# Mutating a minibinder against an ABC transporter substrate-binding protein

A lone tryptophan sits in a loop beside a row of helices on this target, an ABC transporter substrate-binding protein from Cytobacillus firmus (possibly one domain of it). The site mixes aromatic and aliphatic side chains with several lysines and arginines. All structures and binding outcomes here were computed, and none was measured.

Target sequence: MIRKFSGELVEFEMYTPPVSSLLDELDRIRKSKAQVVFGHQFLSDATQVVQDLNTLNWFPEGLVVQNAGYTIPEFLKTVGKDGKYIISRVAWALGLGRVKPIVTEVNNLYRSKYNEDMNETNARSFTGFFVLADAINRAGSINKDEIKRALLGTNIPGKSLIMPWKGVRFDSNGQNILADALLAQIINQEYKVIWPLSVAETRVVWPAPAWNEK

Starting binder sequence: GLKKLTAKEFIDGGFDLAHEFPDLDIFGDLFDDDDDDDDDEEDELDEAIDYLADLMYDDDDDEEEFKKYRYTNSLTLDEDGELVLDVTMEPVS

A model of the two together, with the target as the first chain:
């Protein structure tokens, strides 16, 4: 994701989480004239970033983030309108249903049970359940070593998945080599897919509007 | 032996598992087995296996006959838009 951008690194800030303030760090970034800010925060620090940008009355042309702090529902609830236009790396978004109907149908069942839409965490965990059940079937056994070995032989096509992946096939380290990720921009309290273009549901808003225009 | 589930039963069981293990990440370093930091992932995998095995597997069936085949799952939509769990069987070569 970060590797898709080309540009000059003009400022780099490190800190020890958790923090009660990032004002000094963000102000230095603002003064460096950075157009794009990349962030990696857990929930409490993710909300702190948004609060401190508001205090500085500054929003970069693009705020591009990753990590669970920006993708869980508590983040959106806590930051409200102030989170608009943040661009996040996500593993899954409901908007995938526009091109992949199984996403919509699985989410409809989830919503009927829990009265809420799935998020990327639920989607990954549900997919893990499907992969694991497939391995149990292929092992024909409840022996855990046999099941774990069957997992190494997994070869599931992407059409059977709710993820945006080409499929599931593990390398010798247990990593899915067919996985893909998305970029989504927060619009109207939702993660709207903006990339890749083959599944995008809207065009990115770039540069992001100033705070008083959000 | 393995119990045949409808697609809806399978998906409902998967939602319960996802609810109980919301952070299960079998797509990370699934087979890293040499560190206490990774024991949480292996413990969650073992618990998920136990849960699924209880849901899916009946000890009364003939396991030797069952092992003659390889079973794979495919989750799809049918012509009516309903979720279908297709199970295929192939002889083990």
């Amino acid at each position: 994701m970060i590797r898709k951008f080309s540009g000059e690194l003009v400022e780099f800030e490190m800190y020890t989480p958790p923090v009660s303030s990032l004002l000094d760090e963000l102000d230095r970034i603002r003064k460096s004239k950075a157009q794009v800010v990349f962030g990696h925060q857990f929930l409490s620090d993710a909300t702190q970033v948004v609060q401190d940008l508001n205090t500085l009355n500054w929003f970069p042309e693009g705020l591009v983030v990753q990590n669970a702090g920006y993708t869980i529902p508590e983040f959106l609830k806590t930051v409200g309108k102030d989170g608009k236009y943040i661009i996040s790396r996500v593993a899954w978004a409901l908007g995938l249903g526009r091109v992949k109907p199984i996403v919509t149908e699985v989410n409809n069942l989830y919503r009927s049970k829990y009265n809420e839409d799935m998020n990327e965490t639920n989607a990954r965990s549900f997919t893990g359940f499907f992969v694991l059940a497939d391995a149990i079937n292929r092992a024909g056994s409840i022996n855990k070593d046999e099941i774990k070995r069957a997992l190494l032989g997994t070869n599931i096509p992407g059409k059977s998945l709710i993820m945006p992946w080409k499929g599931v096939r593990f390398d010798s380290n247990g990593q899915n080599i067919l996985a893909d990720a998305l970029l989504a921009q927060i619009i109207n309290q939702e993660y709207k897919v903006i990339w890749p273009l083959s599944v995008a549901e809207t065009r990115v808003v770039w540069p992001a509007p100033a705070w008083n225009e959000k | 032996g393995l119990k045949k589930l409808t697609a809806k039963e399978f998906i409902d069981g998967g939602f319960d598992l996802a609810h109980e293990f919301p952070d299960l990440d079998i797509f990370g370093d699934l087979f890293d087995d040499d560190d206490d930091d990774d024991d949480d992932e292996e413990d969650e995998l073992d618990e998920a296996i136990d849960y699924l095995a209880d849901l899916m597997y009946d000890d009364d069936d003939d396991e030797e006959e069952f092992k003659k085949y390889r079973y794979t799952n495919s989750l799809t939509l049918d012509e009516d838009g309903e979720l279908v769990l297709d199970v295929t069987m192939e002889p083990v070569s």

The binder had 93 residues. Each variant was built on and compared with the reference, meaning the best design up to that point. Mutations always refer to the binder.

## 1. D46N

D46N scored above the starting design and became the reference. In the binder's third helix, Asp46 had packed against target Lys144 and formed a salt bridge with Lys148. Asn46 kept the packing and hydrogen-bonded to Lys148 instead. Elsewhere, binder His19 gained a hydrogen bond to target Tyr114 while some packing was lost. The contacts did not clearly explain why the neutral amide was preferred.

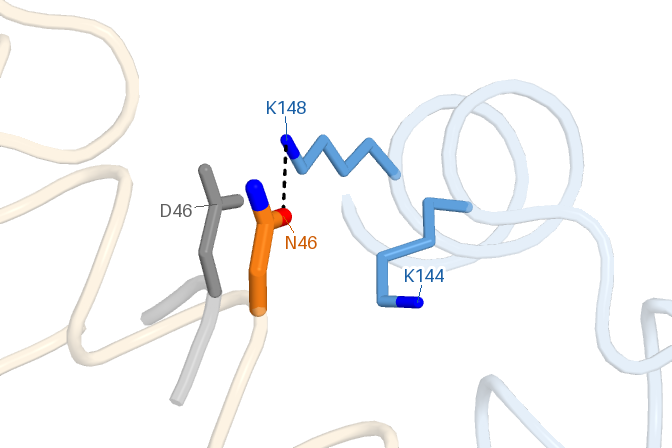
D46N beside target Lys144 and Lys148, with the old side chain gray, the new one orange and target residues blue. In every panel, a dashed line is a polar contact in that particular model; the text goes by what most predictions agree on, which may be fewer bonds.

## 2. F27E

The predicted effect of F27E was strongly negative. Phe27, in the second helix, had rested against target Trp165, Phe170, Val131, Val168, Gly128, Thr127 and Arg124. With glutamate, the complex could not be modelled reliably. This largely nonpolar pocket probably needed the ring to fill it.

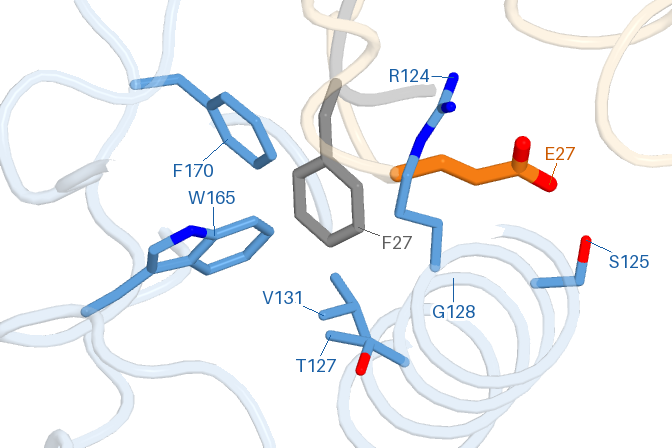
F27E with target Arg124, Val131, Trp165 and Phe170.

## 3. E63M

E63M scored below the reference. Glu63, in the fourth helix, had only grazed target Ser141, yet the methionine variant gave no dependable binding geometry. So faint a contact did not account for the loss.

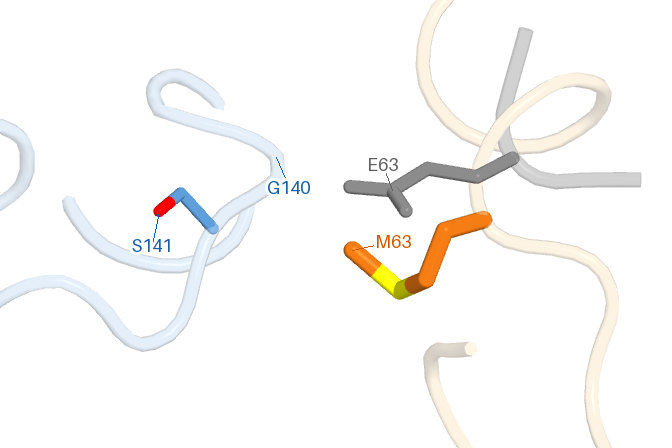
E63M near target Gly140 and Ser141.

## 4. E63R

With E63R, the predicted effect was negative. Arg63 reached target Ile142, but hydrogen bonds from binder His19 to target Tyr114 and from binder Gly28 to target Gln175 disappeared. The added packing may have been too little to offset changes elsewhere.

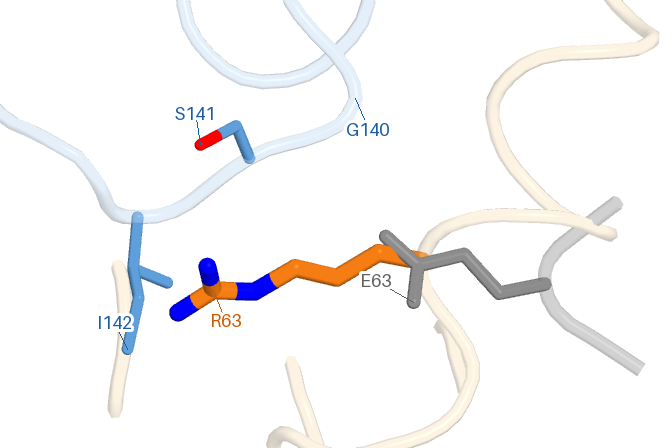
E63R near target Gly140, Ser141 and Ile142.

## 5. F27A, F31L and F66S

Together, F27A, F31L and F66S scored far below the reference. The binder gave up the ring in the target's Trp165 pocket, Phe31 against target Leu152, and fourth-helix Phe66 against target Gly140. No trustworthy arrangement emerged. Lost aromatic packing was a plausible cause, though this variant could not apportion it.

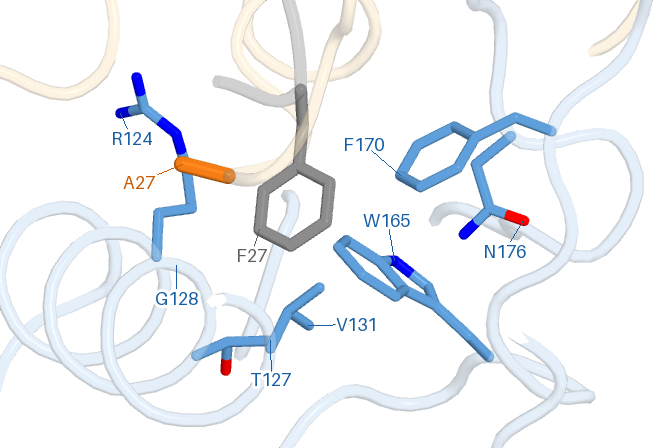
F27A with target Arg124, Val131, Trp165 and Phe170.

## 6. E63N

E63N had a negative predicted effect. Asn63 made no lasting contact with the target, although binder Phe15 and Ala53 recovered some packing. Methionine, arginine and asparagine all removed a negative charge, so that charge may have mattered in a way the contacts did not show.

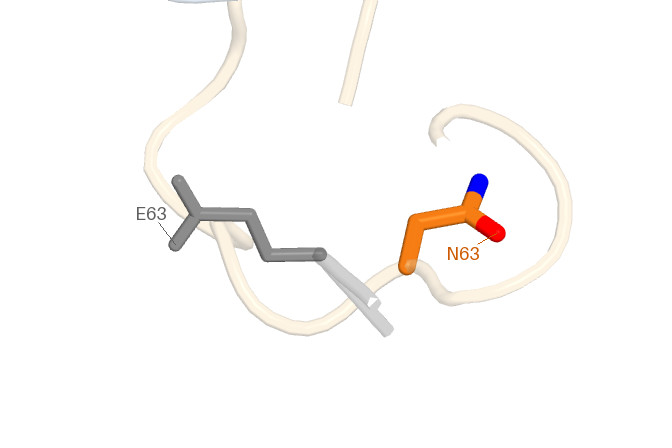
E63N, with the old binder overlaid on the new pose and no target residue close enough to draw.

## 7. F31L

On its own, F31L scored far below the reference. Phe31, in the second helix, had leaned on target Leu152, and with leucine the binder's placement became uncertain. Leucine is also hydrophobic, so nonpolar character alone was apparently not what this position needed.

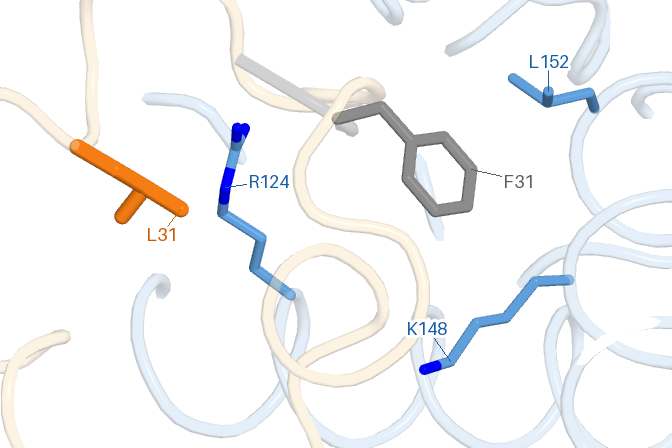
F31L, overlaid on the earlier design's pose, with target Arg124, Lys148 and Leu152.

## 8. G14L

The predicted effect of G14L was strongly positive, and it joined D46N in the reference. Gly14, in the first helix, had scarcely reached target Phe126 and Phe129. Leu14 packed against both and against Phe130, while binder Phe21 and Ile26 also settled onto Phe129. Leucine probably filled a gap over this aromatic cluster, and it may have steadied the helix, since it favors helices more than glycine does.

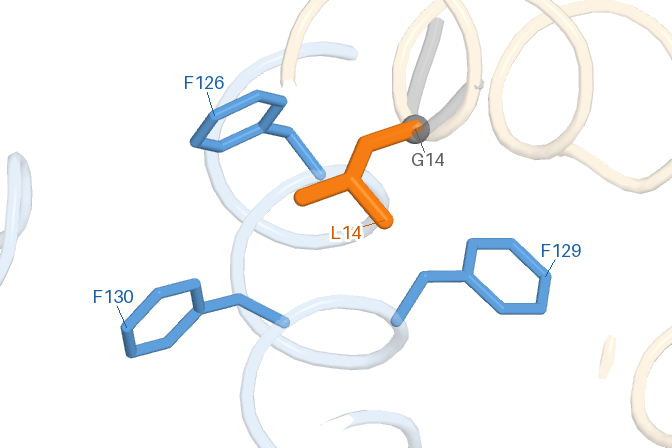
G14L with target Phe126, Phe129 and Phe130.

## 9. F31E

F31E scored level with the reference and was not kept. In the updated complex, Phe31 lay against target Lys148, Leu151, Leu152, Phe170, Asn173 and Gly174. Glu31 touched only Gly174 and Gln175. Meanwhile, binder Asp25 regained a salt bridge to target Arg124, and binder Phe27 returned to Arg124 and Thr127, perhaps compensating. The ring at 31 was thus replaceable in this background.

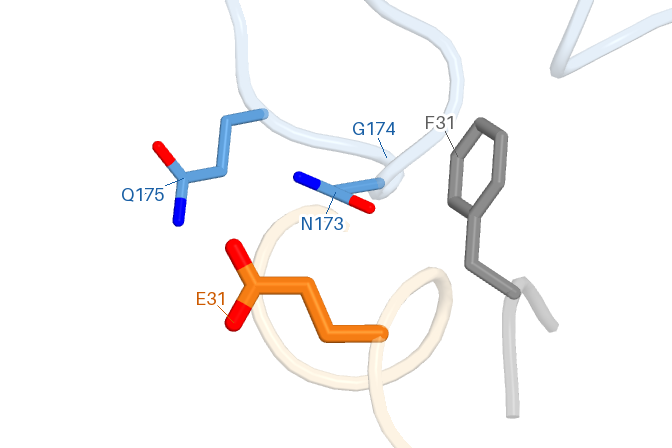
F31E, with the old binder overlaid on the new pose, beside target Asn173, Gly174 and Gln175.

## 10. L14A, I26P and F31L

The combination of L14A, I26P and F31L had a strongly negative predicted effect. Of the target's phenylalanine cluster, Ala14 reached only Phe126. Pro26 lost the contact Ile26 had made with target Leu132, and may have distorted the second helix. Leu31 kept target Leu151, Phe170 and Gly174 but lost Lys148, Leu152 and Asn173. Any of these could have contributed.

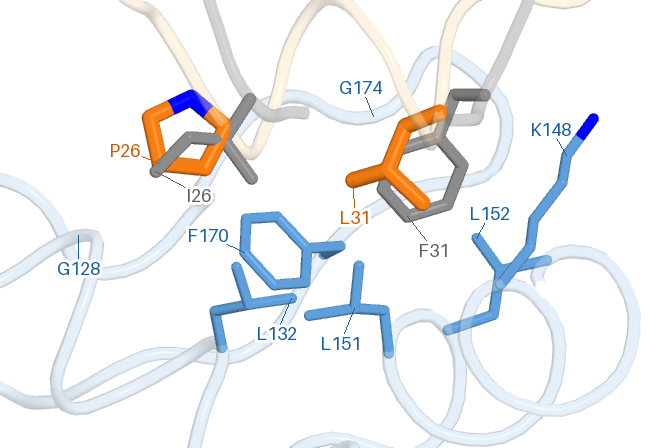
F31L and I26P with target Gly128, Leu132, Leu151 and Phe170.

## 11. N73M

N73M left the prediction essentially unchanged. On the binder's first strand, Asn73 had hydrogen-bonded to target Asn137 and, through a backbone interaction, to Asp134. Met73 simply packed against Asn137, suggesting that those bonds were dispensable.

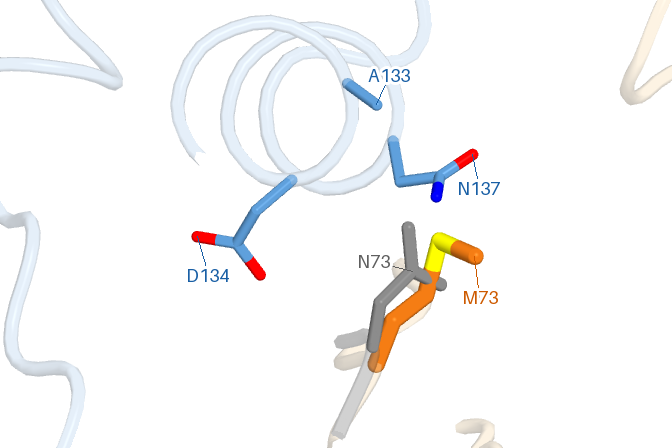
N73M with target Ala133, Asp134 and Asn137.

## 12. A18I

A18I scored about even with the reference. In the first helix, Ala18 had touched target Ser125, and the larger Ile18 also reached Phe126. Binder Asp25 and Phe27 engaged target Arg124, but binder Phe21 left target Phe129 and binder Ile26 left Leu132. Gains and losses may have cancelled.

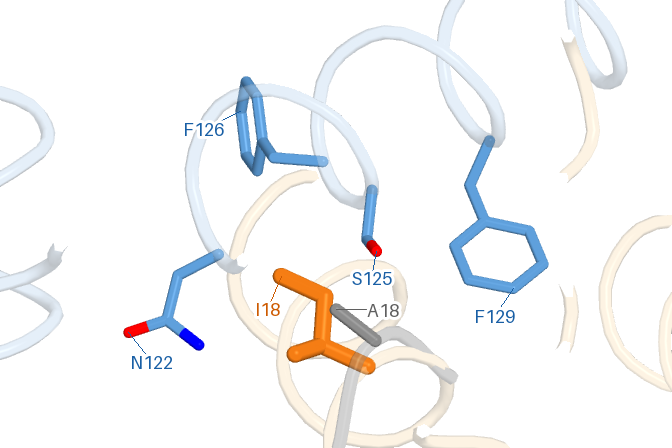
A18I with target Asn122, Ser125, Phe126 and Phe129.

## 13. A18I, F31E and N46D

Combining A18I, F31E and N46D had no clear predicted effect, so the reference stayed. Ile18 spread over target Asn122, Ser125, Phe126 and Phe129, while Glu31 touched only Gln175. Asp46 replaced the hydrogen bond from Asn46 to target Lys144 with a salt bridge. Even with that charge pair, the set brought no net advantage.

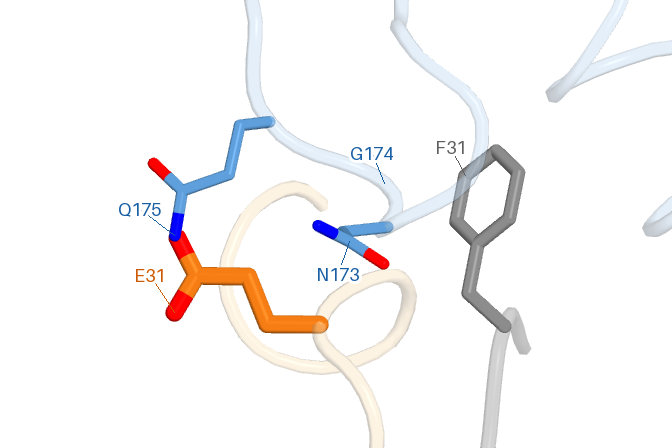
F31E, with the old binder overlaid on the new pose, near target Asn173, Gly174 and Gln175.

## 14. N73I

For N73I, the predicted effect was neutral. Ile73 exchanged the asparagine's hydrogen bonds for packing on target Phe130, Ala133 and Asp134. Branched side chains suit strands, but this position appeared to accept polar and nonpolar residues about equally.

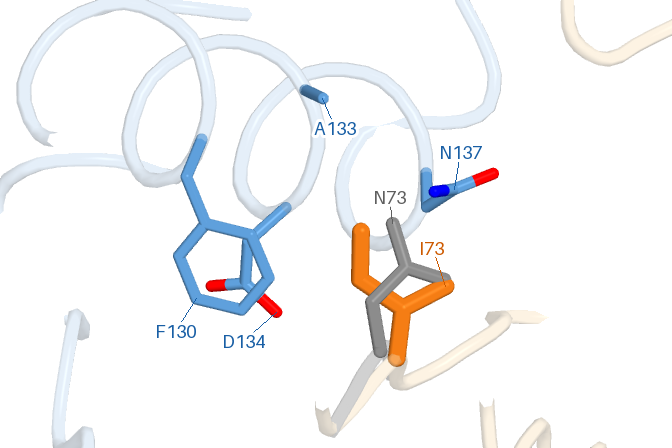
N73I with target Phe130, Ala133, Asp134 and Asn137.

## 15. L83Y

L83Y scored below the reference. On the second strand, Leu83 had fitted against target Ile102, Glu105, Val106 and Leu109. Tyr83 hydrogen-bonded to the backbone of Ile102 but lost Val106 and Leu109, and binder Leu77 lost target Pro101. The long, flat ring probably matched this aliphatic surface less well.

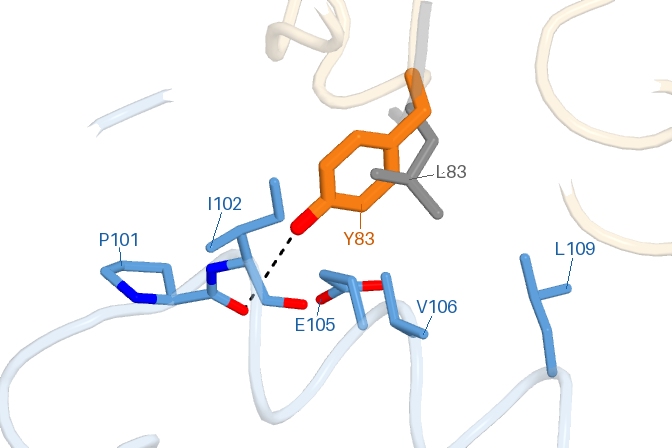
L83Y with target Ile102, Glu105, Val106 and Leu109.

## 16. L30F

L30F made little difference to the prediction and was not adopted. Leu30, in the second helix, had contacted target Lys144 and Leu151. Phe30 added Leu132, Ile147 and Lys148, including a backbone hydrogen bond to Lys148. The contacts did not explain why wider coverage gave no benefit.

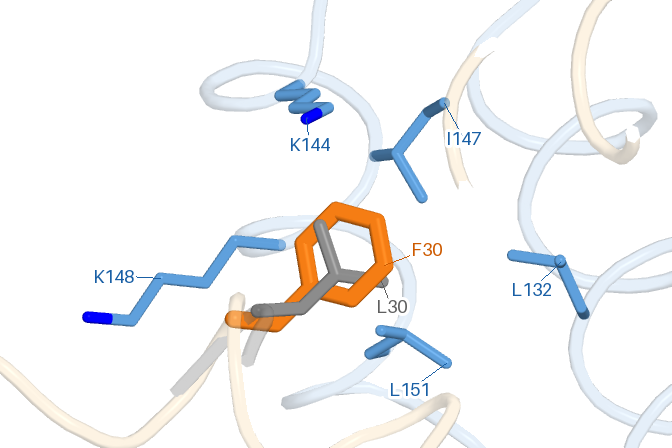
L30F with target Leu132, Lys144, Ile147, Lys148 and Leu151.

## 17. A18I, F31E and N73M

The predicted effect of A18I, F31E and N73M together was positive, and all three were carried forward. Ile18 covered target Ser125, Phe126 and Phe129, Glu31 rested on Gln175, and Met73 only brushed Phe130 and Asn137. Binder Asp25 and Phe27 again engaged target Arg124. Each mutation had been neutral alone, so the gain belonged to the combination. Variant 13 differed at both 46 and 73, which left their separate roles unresolved.

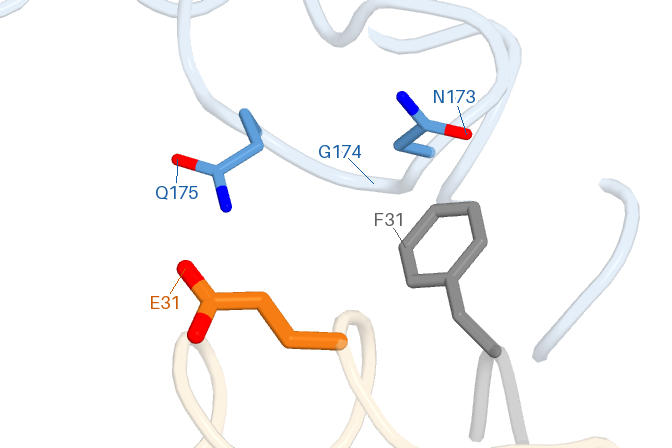
F31E, with the old binder overlaid on the new pose, next to target Asn173, Gly174 and Gln175.

## The final design

Variant 17 was the best overall, carrying G14L, A18I, F31E, D46N and N73M. It scored far above the start, and its interface was predicted with confidence.

Final binder sequence: GLKKLTAKEFIDGLFDLIHEFPDLDIFGDLEDDDDDDDDDEEDELNEAIDYLADLMYDDDDDEEEFKKYRYTMSLTLDEDGELVLDVTMEPVS

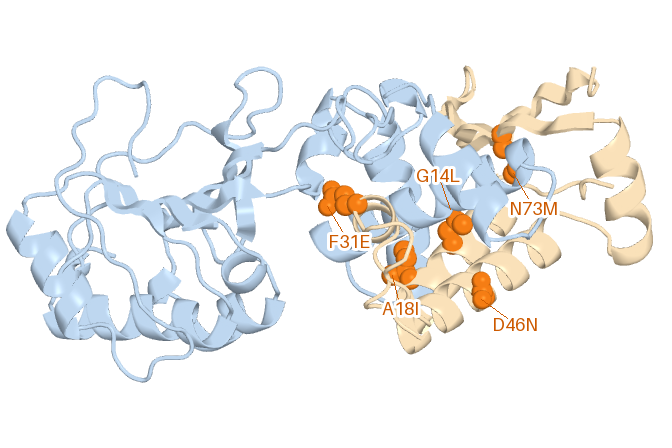
The final complex, with the target pale blue, the binder pale orange and side chains that differ from the start as orange spheres.

## What the predictions favored

The predictions favored nonpolar side chains on three target patches. Binder Leu14 covered Phe126, Phe129 and Phe130, and gave the largest gain from a single mutation. Binder Phe27 filled the pocket at Val131, Trp165 and Phe170. Binder Leu83 suited the surface of Ile102, Val106 and Leu109. Binder Phe15, Ile49, Leu52 and Met56 also packed in the final model, but were never varied.

Around these patches, the predictions preferred asparagine at binder position 46 when it was changed alone, and glutamate at 63 over every replacement tried. Positions 18, 30 and 73 tolerated larger hydrophobic residues without a gain on their own, while Ile18, Glu31 and Met73 helped as a set.

The changes to avoid, by these predictions, were removing the ring at 27, shrinking Leu14 back to glycine, and placing leucine at 31 or tyrosine at 83. Alanine at 14 and proline at 26 were suspect too, though neither was tested alone.